Biochemist: The target is the tRNA threonylcarbamoyladenosine biosynthesis protein TsaE from Verrucomicrobiales.

Target sequence: MQGRATSPEAMEDLGRAAAGLAGPGSVFALVGGLGAGKTHWTKGFVAAAGSSSVVTSPTFGLVHEYPGGRWPVFHLDFYRLESADELVALGWDEYLDQNGVIIAEWGDKFPELLPPETVWLQFSVDPDGGRTVREIRN

Starting minibinder: MMSYAQLLLESRRALRRAIRDRASEGELRELTAEVRRRFQAQPPESEVGRRQYAELLEALREAAQ

Structure prediction before any mutation:
């Protein structure tokens, strides 16, 4: 899975396309720095899943839950977690077992806790100012 | 070799599956024994981990009642 976006709306379209490939238990690990488009991608994903929830970045160890679509979407950000134990303490096992869709920003921080079927997406800012989303190997 | 956090994660998921599948009291005791064996080999190294292990043991005991 790979795509390029030159606007926020185009990045939302990439998220929308990814939602068409997702199913119960899908996990997406979003890798990439600030401003690379992860939240816009997630916004498109959640809308395409059929949820009307407002999507915002889940900073400070909070989990954002977006109900109402084909499956619940759980949106996490691992950036401020200090250890893998803290991720488990948030109920990571419970989210994995609900068979919804998980979107984990900074997902490369605790790769050992992600399922082997995780889709790893690298977000990058291109030299010309566009953004690229590319599926990578862990 | 599995990290402590992975072990905790897998143990919590195994308990949830056992409850969902209506495991017998005997099966829950076997699960508890296996959890104890694995954590003896890889004891918690953090305050958060120790608390989570204690909570796991309590949940195992409650499920077996």
């Amino acid at each position: 899975m790979q795509g390029r976006a030159t606007s926020p709306e185009a990045m939302e379209d990439l998220g929308r396309a990814a939602a068409g490939l997702a199913g119960p238990g899908s996990v997406f690990a979003l890798v990439g720095g600030l401003g690379a488009g992860k939240t816009h991608w997630t916004k498109g994903f959640v809308a395409a899943a059929g949820s009307s929830s407002v999507v915002t970045s889940p900073t400070f160890g909070l989990v954002h839950e977006y109900p109402g679509g084909r499956w619940p979407v759980f949106h996490l950000d691992f950036y401020r977690l200090e250890s893998a134990d803290e991720l488990v303490a948030l109920g990571w096992d419970e989210y994995l077992d609900q068979n919804g869709v998980i979107i984990a920003e900074w997902g490369d921080k605790f790769p050992e806790l992600l399922p082997p079927e995780t889709v790893w997406l690298q977000f990058s800012v291109d030299p010309d100012g566009g953004r690229t989303v590319r599926e990578i190997r862990n | 070799m599995m990290s402590y956090a992975q072990l905790l994660l897998e143990s919590r998921r195994a308990l949830r599956r056992a409850i969902r599948d209506r495991a017998s009291e005997g099966e829950l005791r076997e699960l508890t024994a296996e959890v104890r064996r694995r954590f003896q080999a890889q004891p918690p190294e953090s305050e958060v981990g120790r608390r989570q292990y204690a909570e796991l043991l309590e949940a195992l005991r409650e499920a077996a009642q």

Structural biologist: All structures and binding effects here are predictions, so experiments might show something different.

Biochemist: The first trial makes the binder swaps Y4R, A33R and G49A. Y4 in helix 1 rests against the target's D85, G49 in helix 3 just grazes it, and A33 in helix 2 has no lasting target contact. What's the effect on binding?

Structural biologist: Positive, by prediction, so this becomes the template, the design that further swaps build on. R4 forms a salt bridge with D85, A49 still only grazes it, and R33 makes no steady contact. The charge pairing may help, but the swaps come together, so none can take the credit.

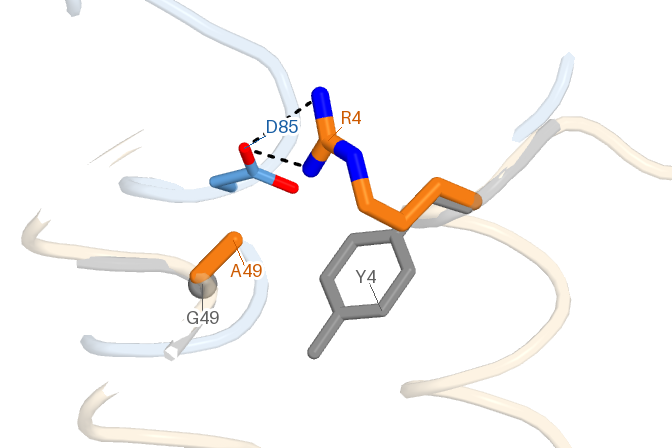
Y4R and G49A near the target's D85, with old side chains in gray, new ones in orange and target residues in blue. Here and below, any dashes link polar atoms that lie close in one sampled model; the text counts only contacts that most of the models share.

Biochemist: The binder's Q52, in helix 3, lies against the target's A89. Could Q52L weaken the interaction?

Structural biologist: Unlikely; it is predicted to strengthen it, and L52 joins the template. Leucine contacts the target's V88 as well as A89, and probably suits this nonpolar patch better than a polar amide does. The binder's R12 also settles against V88, while giving up its salt bridge to the target's E94.

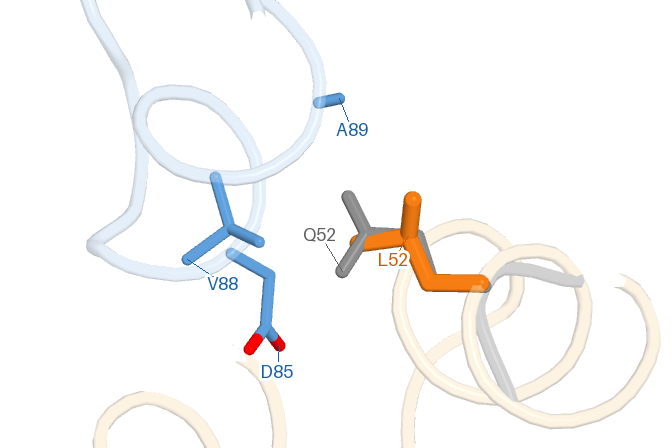
Q52L beside the target's D85, V88 and A89.

Biochemist: Consider R12L in helix 1, where the arginine leans on the target's V88 and D93 and forms a salt bridge with the latter. Does it raise, lower or preserve binding?

Structural biologist: It lowers predicted binding sharply, so R12 stays. No reliable bound arrangement emerges. Leucine is shorter and uncharged, so losing the pairing with D93 is a likely cause.

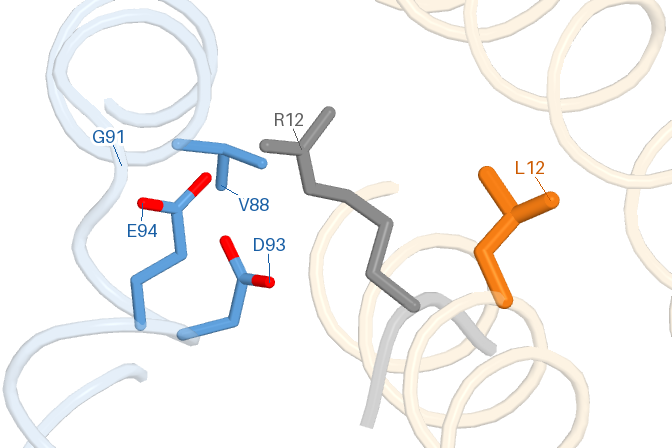
R12L overlaid on the template's pose, with the target's V88, G91, D93 and E94.

Biochemist: R12G replaces that same partner of V88 and D93 with glycine. What's the effect?

Structural biologist: Negative, and strongly so in the prediction. G12 hardly reaches the target's D93. With no side chain it cannot form the salt bridge, and its flexibility may also loosen the helix.

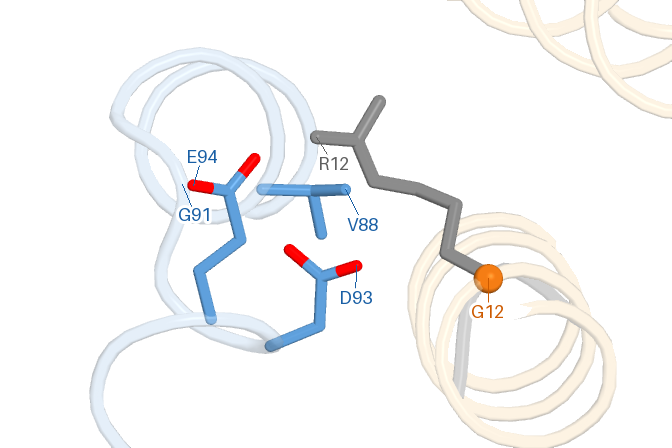
R12G with the target's V88, G91, D93 and E94.

Biochemist: The next trial combines R12V, A49V and L52E. On the target, R12 meets V88 and D93, A49 skims D85, and L52 covers V88 and A89. Could these swaps weaken the interaction?

Structural biologist: Yes, they are expected to weaken it greatly. The binder cannot be placed with confidence, so its contacts are unknown. Valine cannot pair with D93, and glutamate would bring charge to a nonpolar patch, but the effects cannot be separated.

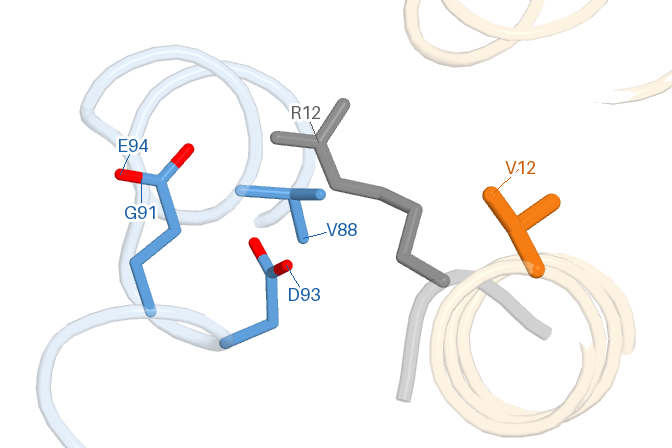
R12V superimposed on the template's pose, with the target's V88, G91, D93 and E94.

Biochemist: Take L52F alone, at the leucine covering the target's V88 and A89. Does binding rise, fall or hold?

Structural biologist: It falls steeply in the prediction. F52 has no stable contact with the target. The binder's L8, L9 and V48 gain contact with V88, while its L9 leaves the target's L96 and its R16 stops pressing on the target's D97. The ring may fit poorly and shift the interface, so being hydrophobic seems insufficient here.

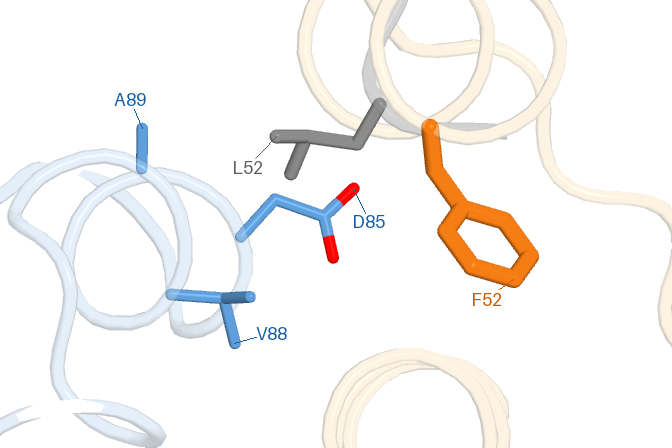
L52F beside the target's D85, V88 and A89.

Biochemist: E10R, R38L and E55A fall in helices 1, 2 and 3, at positions with no steady hold on the target. Their effect?

Structural biologist: Negative, by a large computed margin. The new residues don't engage the target either. The binder's R12 regains its bridge to the target's E94, and its R16 no longer lies against D97, but these contacts don't explain so large a drop.

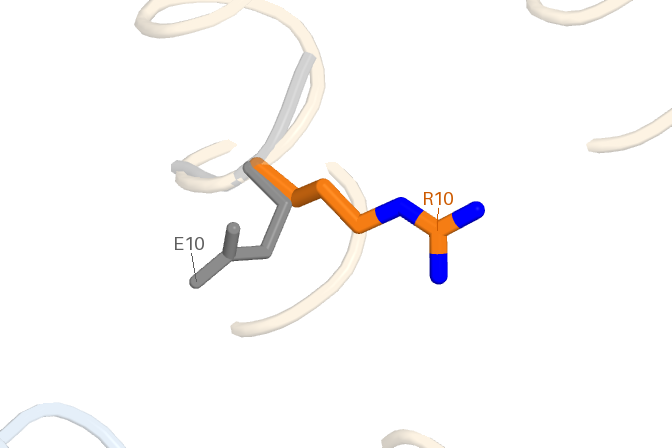
E10R, with no target residue near enough to be drawn.

Biochemist: The binder's R13, in helix 1, runs along the target's D93, L96 and D97, with a salt bridge to D97. Could R13V weaken the interaction?

Structural biologist: Yes, it is predicted to weaken it severely. V13 keeps only the D93 contact. The binder's R16 shifts its packing from D97 to D93, and its R20 picks up a bridge to D97. That substitute apparently cannot make up for the reach and charge of R13.

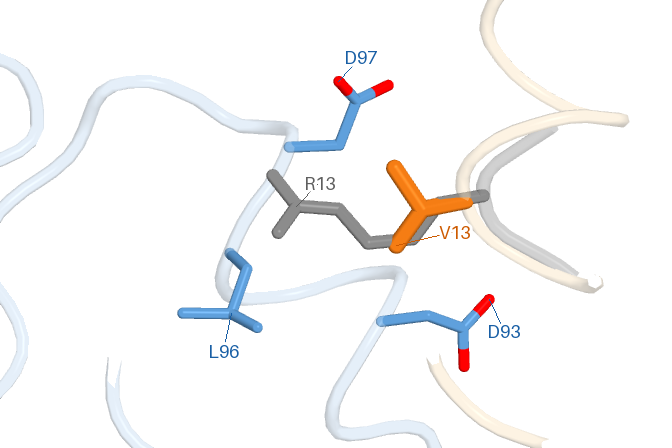
R13V with the target's D93, L96 and D97.

Biochemist: Consider A49V by itself, where alanine only brushes the target's D85. Does it raise, lower or preserve binding?

Structural biologist: It lowers modelled binding a great deal. V49 does press against D85, but S46, in a binder loop, loses its hydrogen bond to that aspartate. The branched side chain probably crowds the site, trading a useful polar bond for a poorer contact.

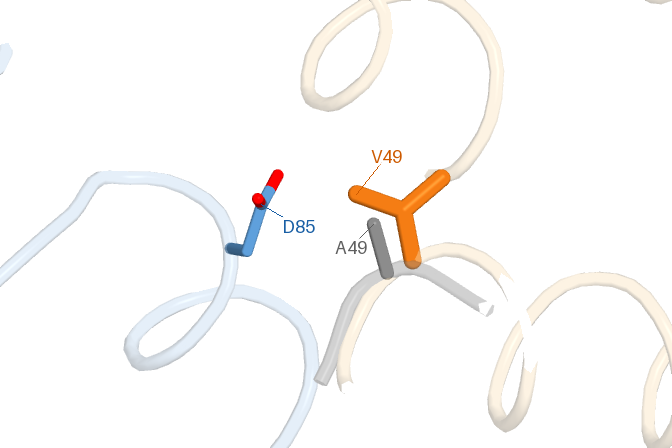
A49V next to the target's D85.

Biochemist: Now S46D, L52Q and A54Q. S46 hydrogen-bonds to the target's D85, L52 sits on V88 and A89, and A54 in helix 3 has no regular target partner. What's the effect?

Structural biologist: Negative, with a large predicted loss. D46 puts like charge near D85, Q52 keeps A89 but not V88, and Q54 finds no partner. The binder's R12 trades V88 for a bridge to the target's E94, while its L8 moves against V88. Repulsion and poorer nonpolar packing could both contribute.

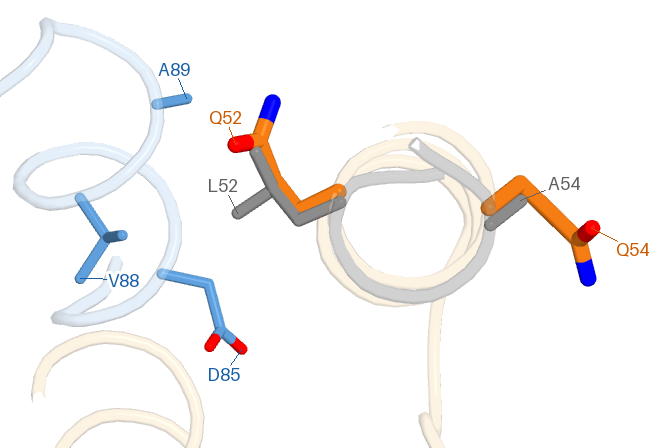
L52Q and A54Q with the target's D85, V88 and A89.

Biochemist: The binder's R16, in helix 1, forms salt bridges with the target's D93 and D97 and rests against E94 and D97. Could R16E weaken the interaction?

Structural biologist: Yes, the expected weakening is large, and no dependable complex is found. Glutamate would face a cluster of acidic side chains, presumably turning attraction into repulsion.

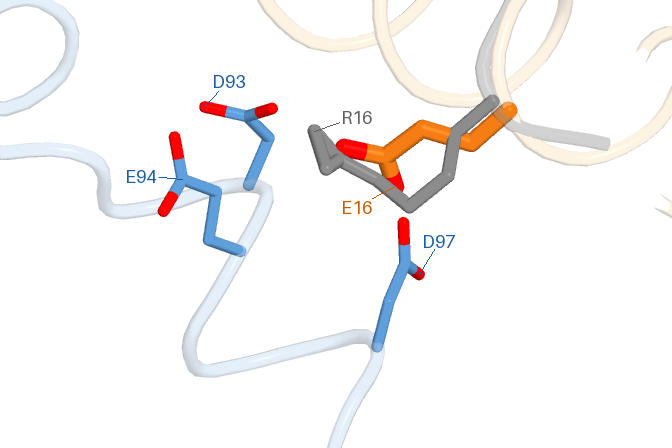
R16E laid onto the template's pose, with the target's D93, E94 and D97.

Biochemist: What about A49R, again at the alanine skimming the target's D85? Does binding go up, go down or stay level?

Structural biologist: Far down, as predicted, and the binder's placement becomes uncertain. Arginine could pair with aspartate in principle, but taken with A49V, this suggests there is too little room for it.

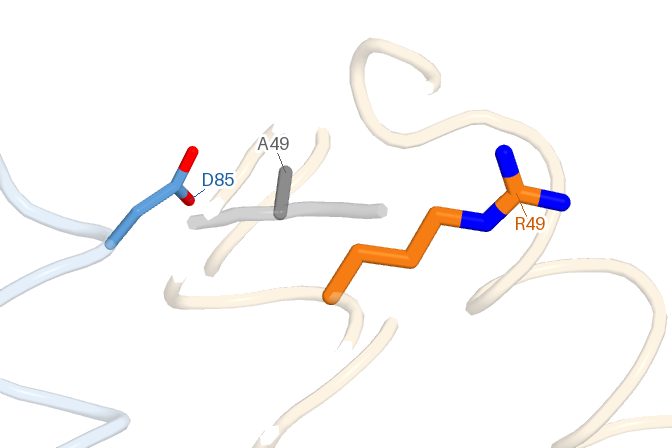
A49R near the target's D85.

Biochemist: The binder's A5, in helix 1, nestles against the target's A84 and L113. What's the effect of A5L?

Structural biologist: Negative; computed binding is far worse. There is no trustworthy pose to inspect, but alanine probably fills a tight space where leucine would push the surfaces apart.

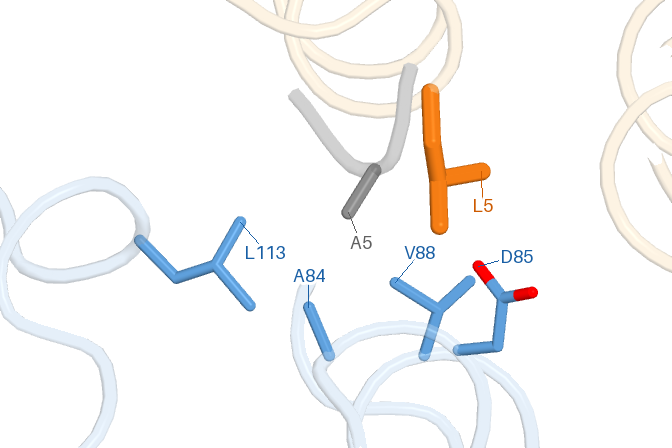
A5L with the target's A84, D85, V88 and L113.

Biochemist: Next come R33A, V48T and A64L. V48 in helix 3 contacts the target's D85, while R33 in helix 2 and A64 in helix 3 have no lasting contact. Could they weaken the interaction?

Structural biologist: Unlikely; predicted binding stays similar, and the template is unchanged. T48 still lies against D85, and neither A33 nor L64 engages the target. Threonine has much the same branched shape as valine, which may be why the contact survives.

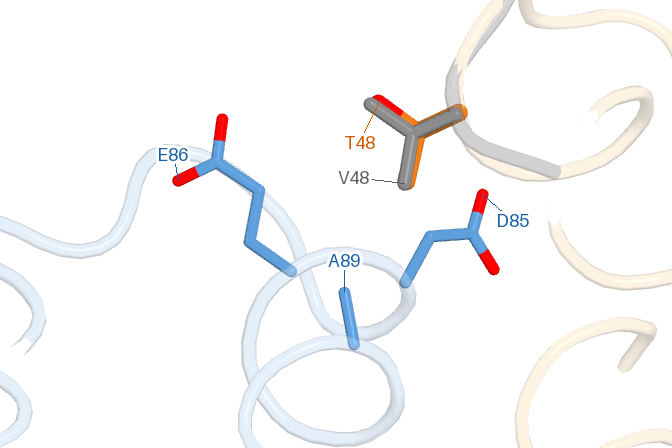
V48T with the target's D85, E86 and A89.

Biochemist: Consider A49G, which restores the starting residue where alanine lightly touches the target's D85. Does it raise, lower or preserve binding?

Structural biologist: It raises predicted binding, and G49 enters the template. Glycine also just grazes D85, while the binder's R16 gains packing against the target's D93. Less bulk may let the binder seat better, consistent with the valine and arginine results. This also hints that the first trial gains despite G49A.

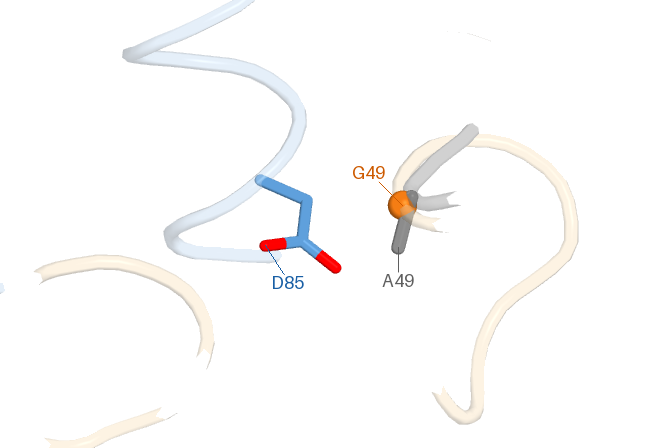
A49G next to the target's D85.

Biochemist: This trial makes I19Y, Q40E and L52A. I19 in helix 1 and Q40 in helix 2 lack steady target contacts, while L52 covers the target's V88 and A89. The effect?

Structural biologist: Negative, and the predicted drop is large. None of the new residues holds a target contact. The binder's R12 again leaves V88 and bridges to the target's E94, as its L8 meets V88. Alanine is probably too short for the patch, though the other swaps may share the blame.

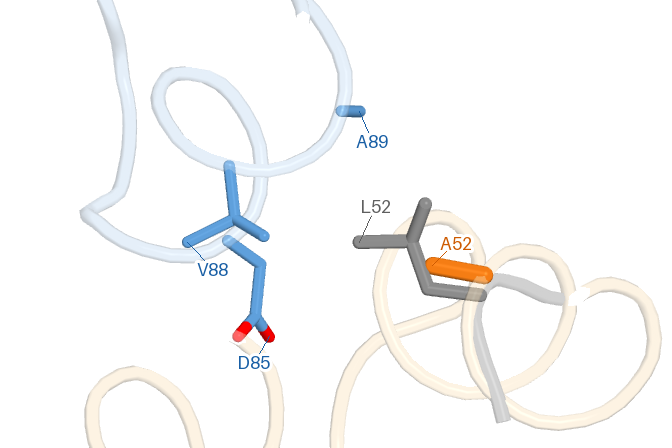
L52A beside the target's D85, V88 and A89.

Biochemist: Which design comes out best overall?

Structural biologist: The template carrying Y4R, A33R and Q52L, with glycine back at position 49. It is predicted to bind far better than the start, with a confidently modelled interface.

Final sequence: MMSRAQLLLESRRALRRAIRDRASEGELRELTREVRRRFQAQPPESEVGRRLYAELLEALREAAQ

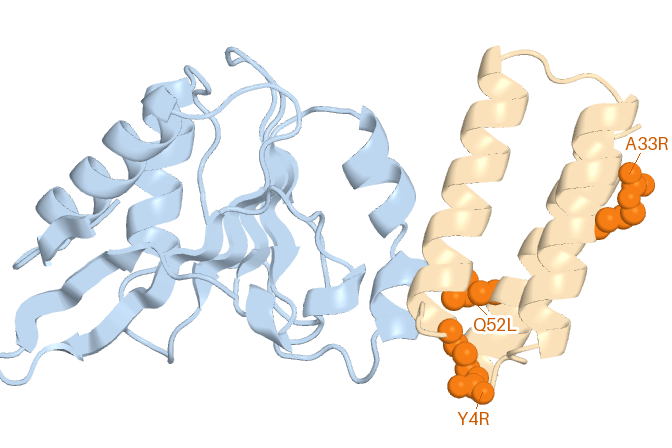
The whole final complex, with the target in pale blue, the binder in pale orange and side chains that differ from the start as orange spheres.

Biochemist: So what does this target want from a binder?

Structural biologist: The predictions favor long, positive side chains along helix 1, where the binder's R12, R13 and R16 face the target's acidic D93, E94 and D97. On the same helix, they favor a small A5 against the target's A84 and L113. The binder's nonpolar L9 meets W92, D93, L96 and L113, and its polar Q6 hydrogen-bonds to the backbone of the target's E112, though no trial varies either. The binder's R4 is carried along, but its bridge to D85 is not among the final contacts.

Around helix 3, they favor leucine at binder position 52 for the target's V88 and A89, glycine at 49, and S46 hydrogen-bonded to the target's D85. Valine or threonine appears acceptable at 48. They argue against shortening R12 or R13, reversing the charge at 16, adding bulk at 5 or 49, and putting phenylalanine at 52. Acidic residues at 46 or 52 and alanine at 52 also look unfavorable, though that evidence comes only from combined swaps.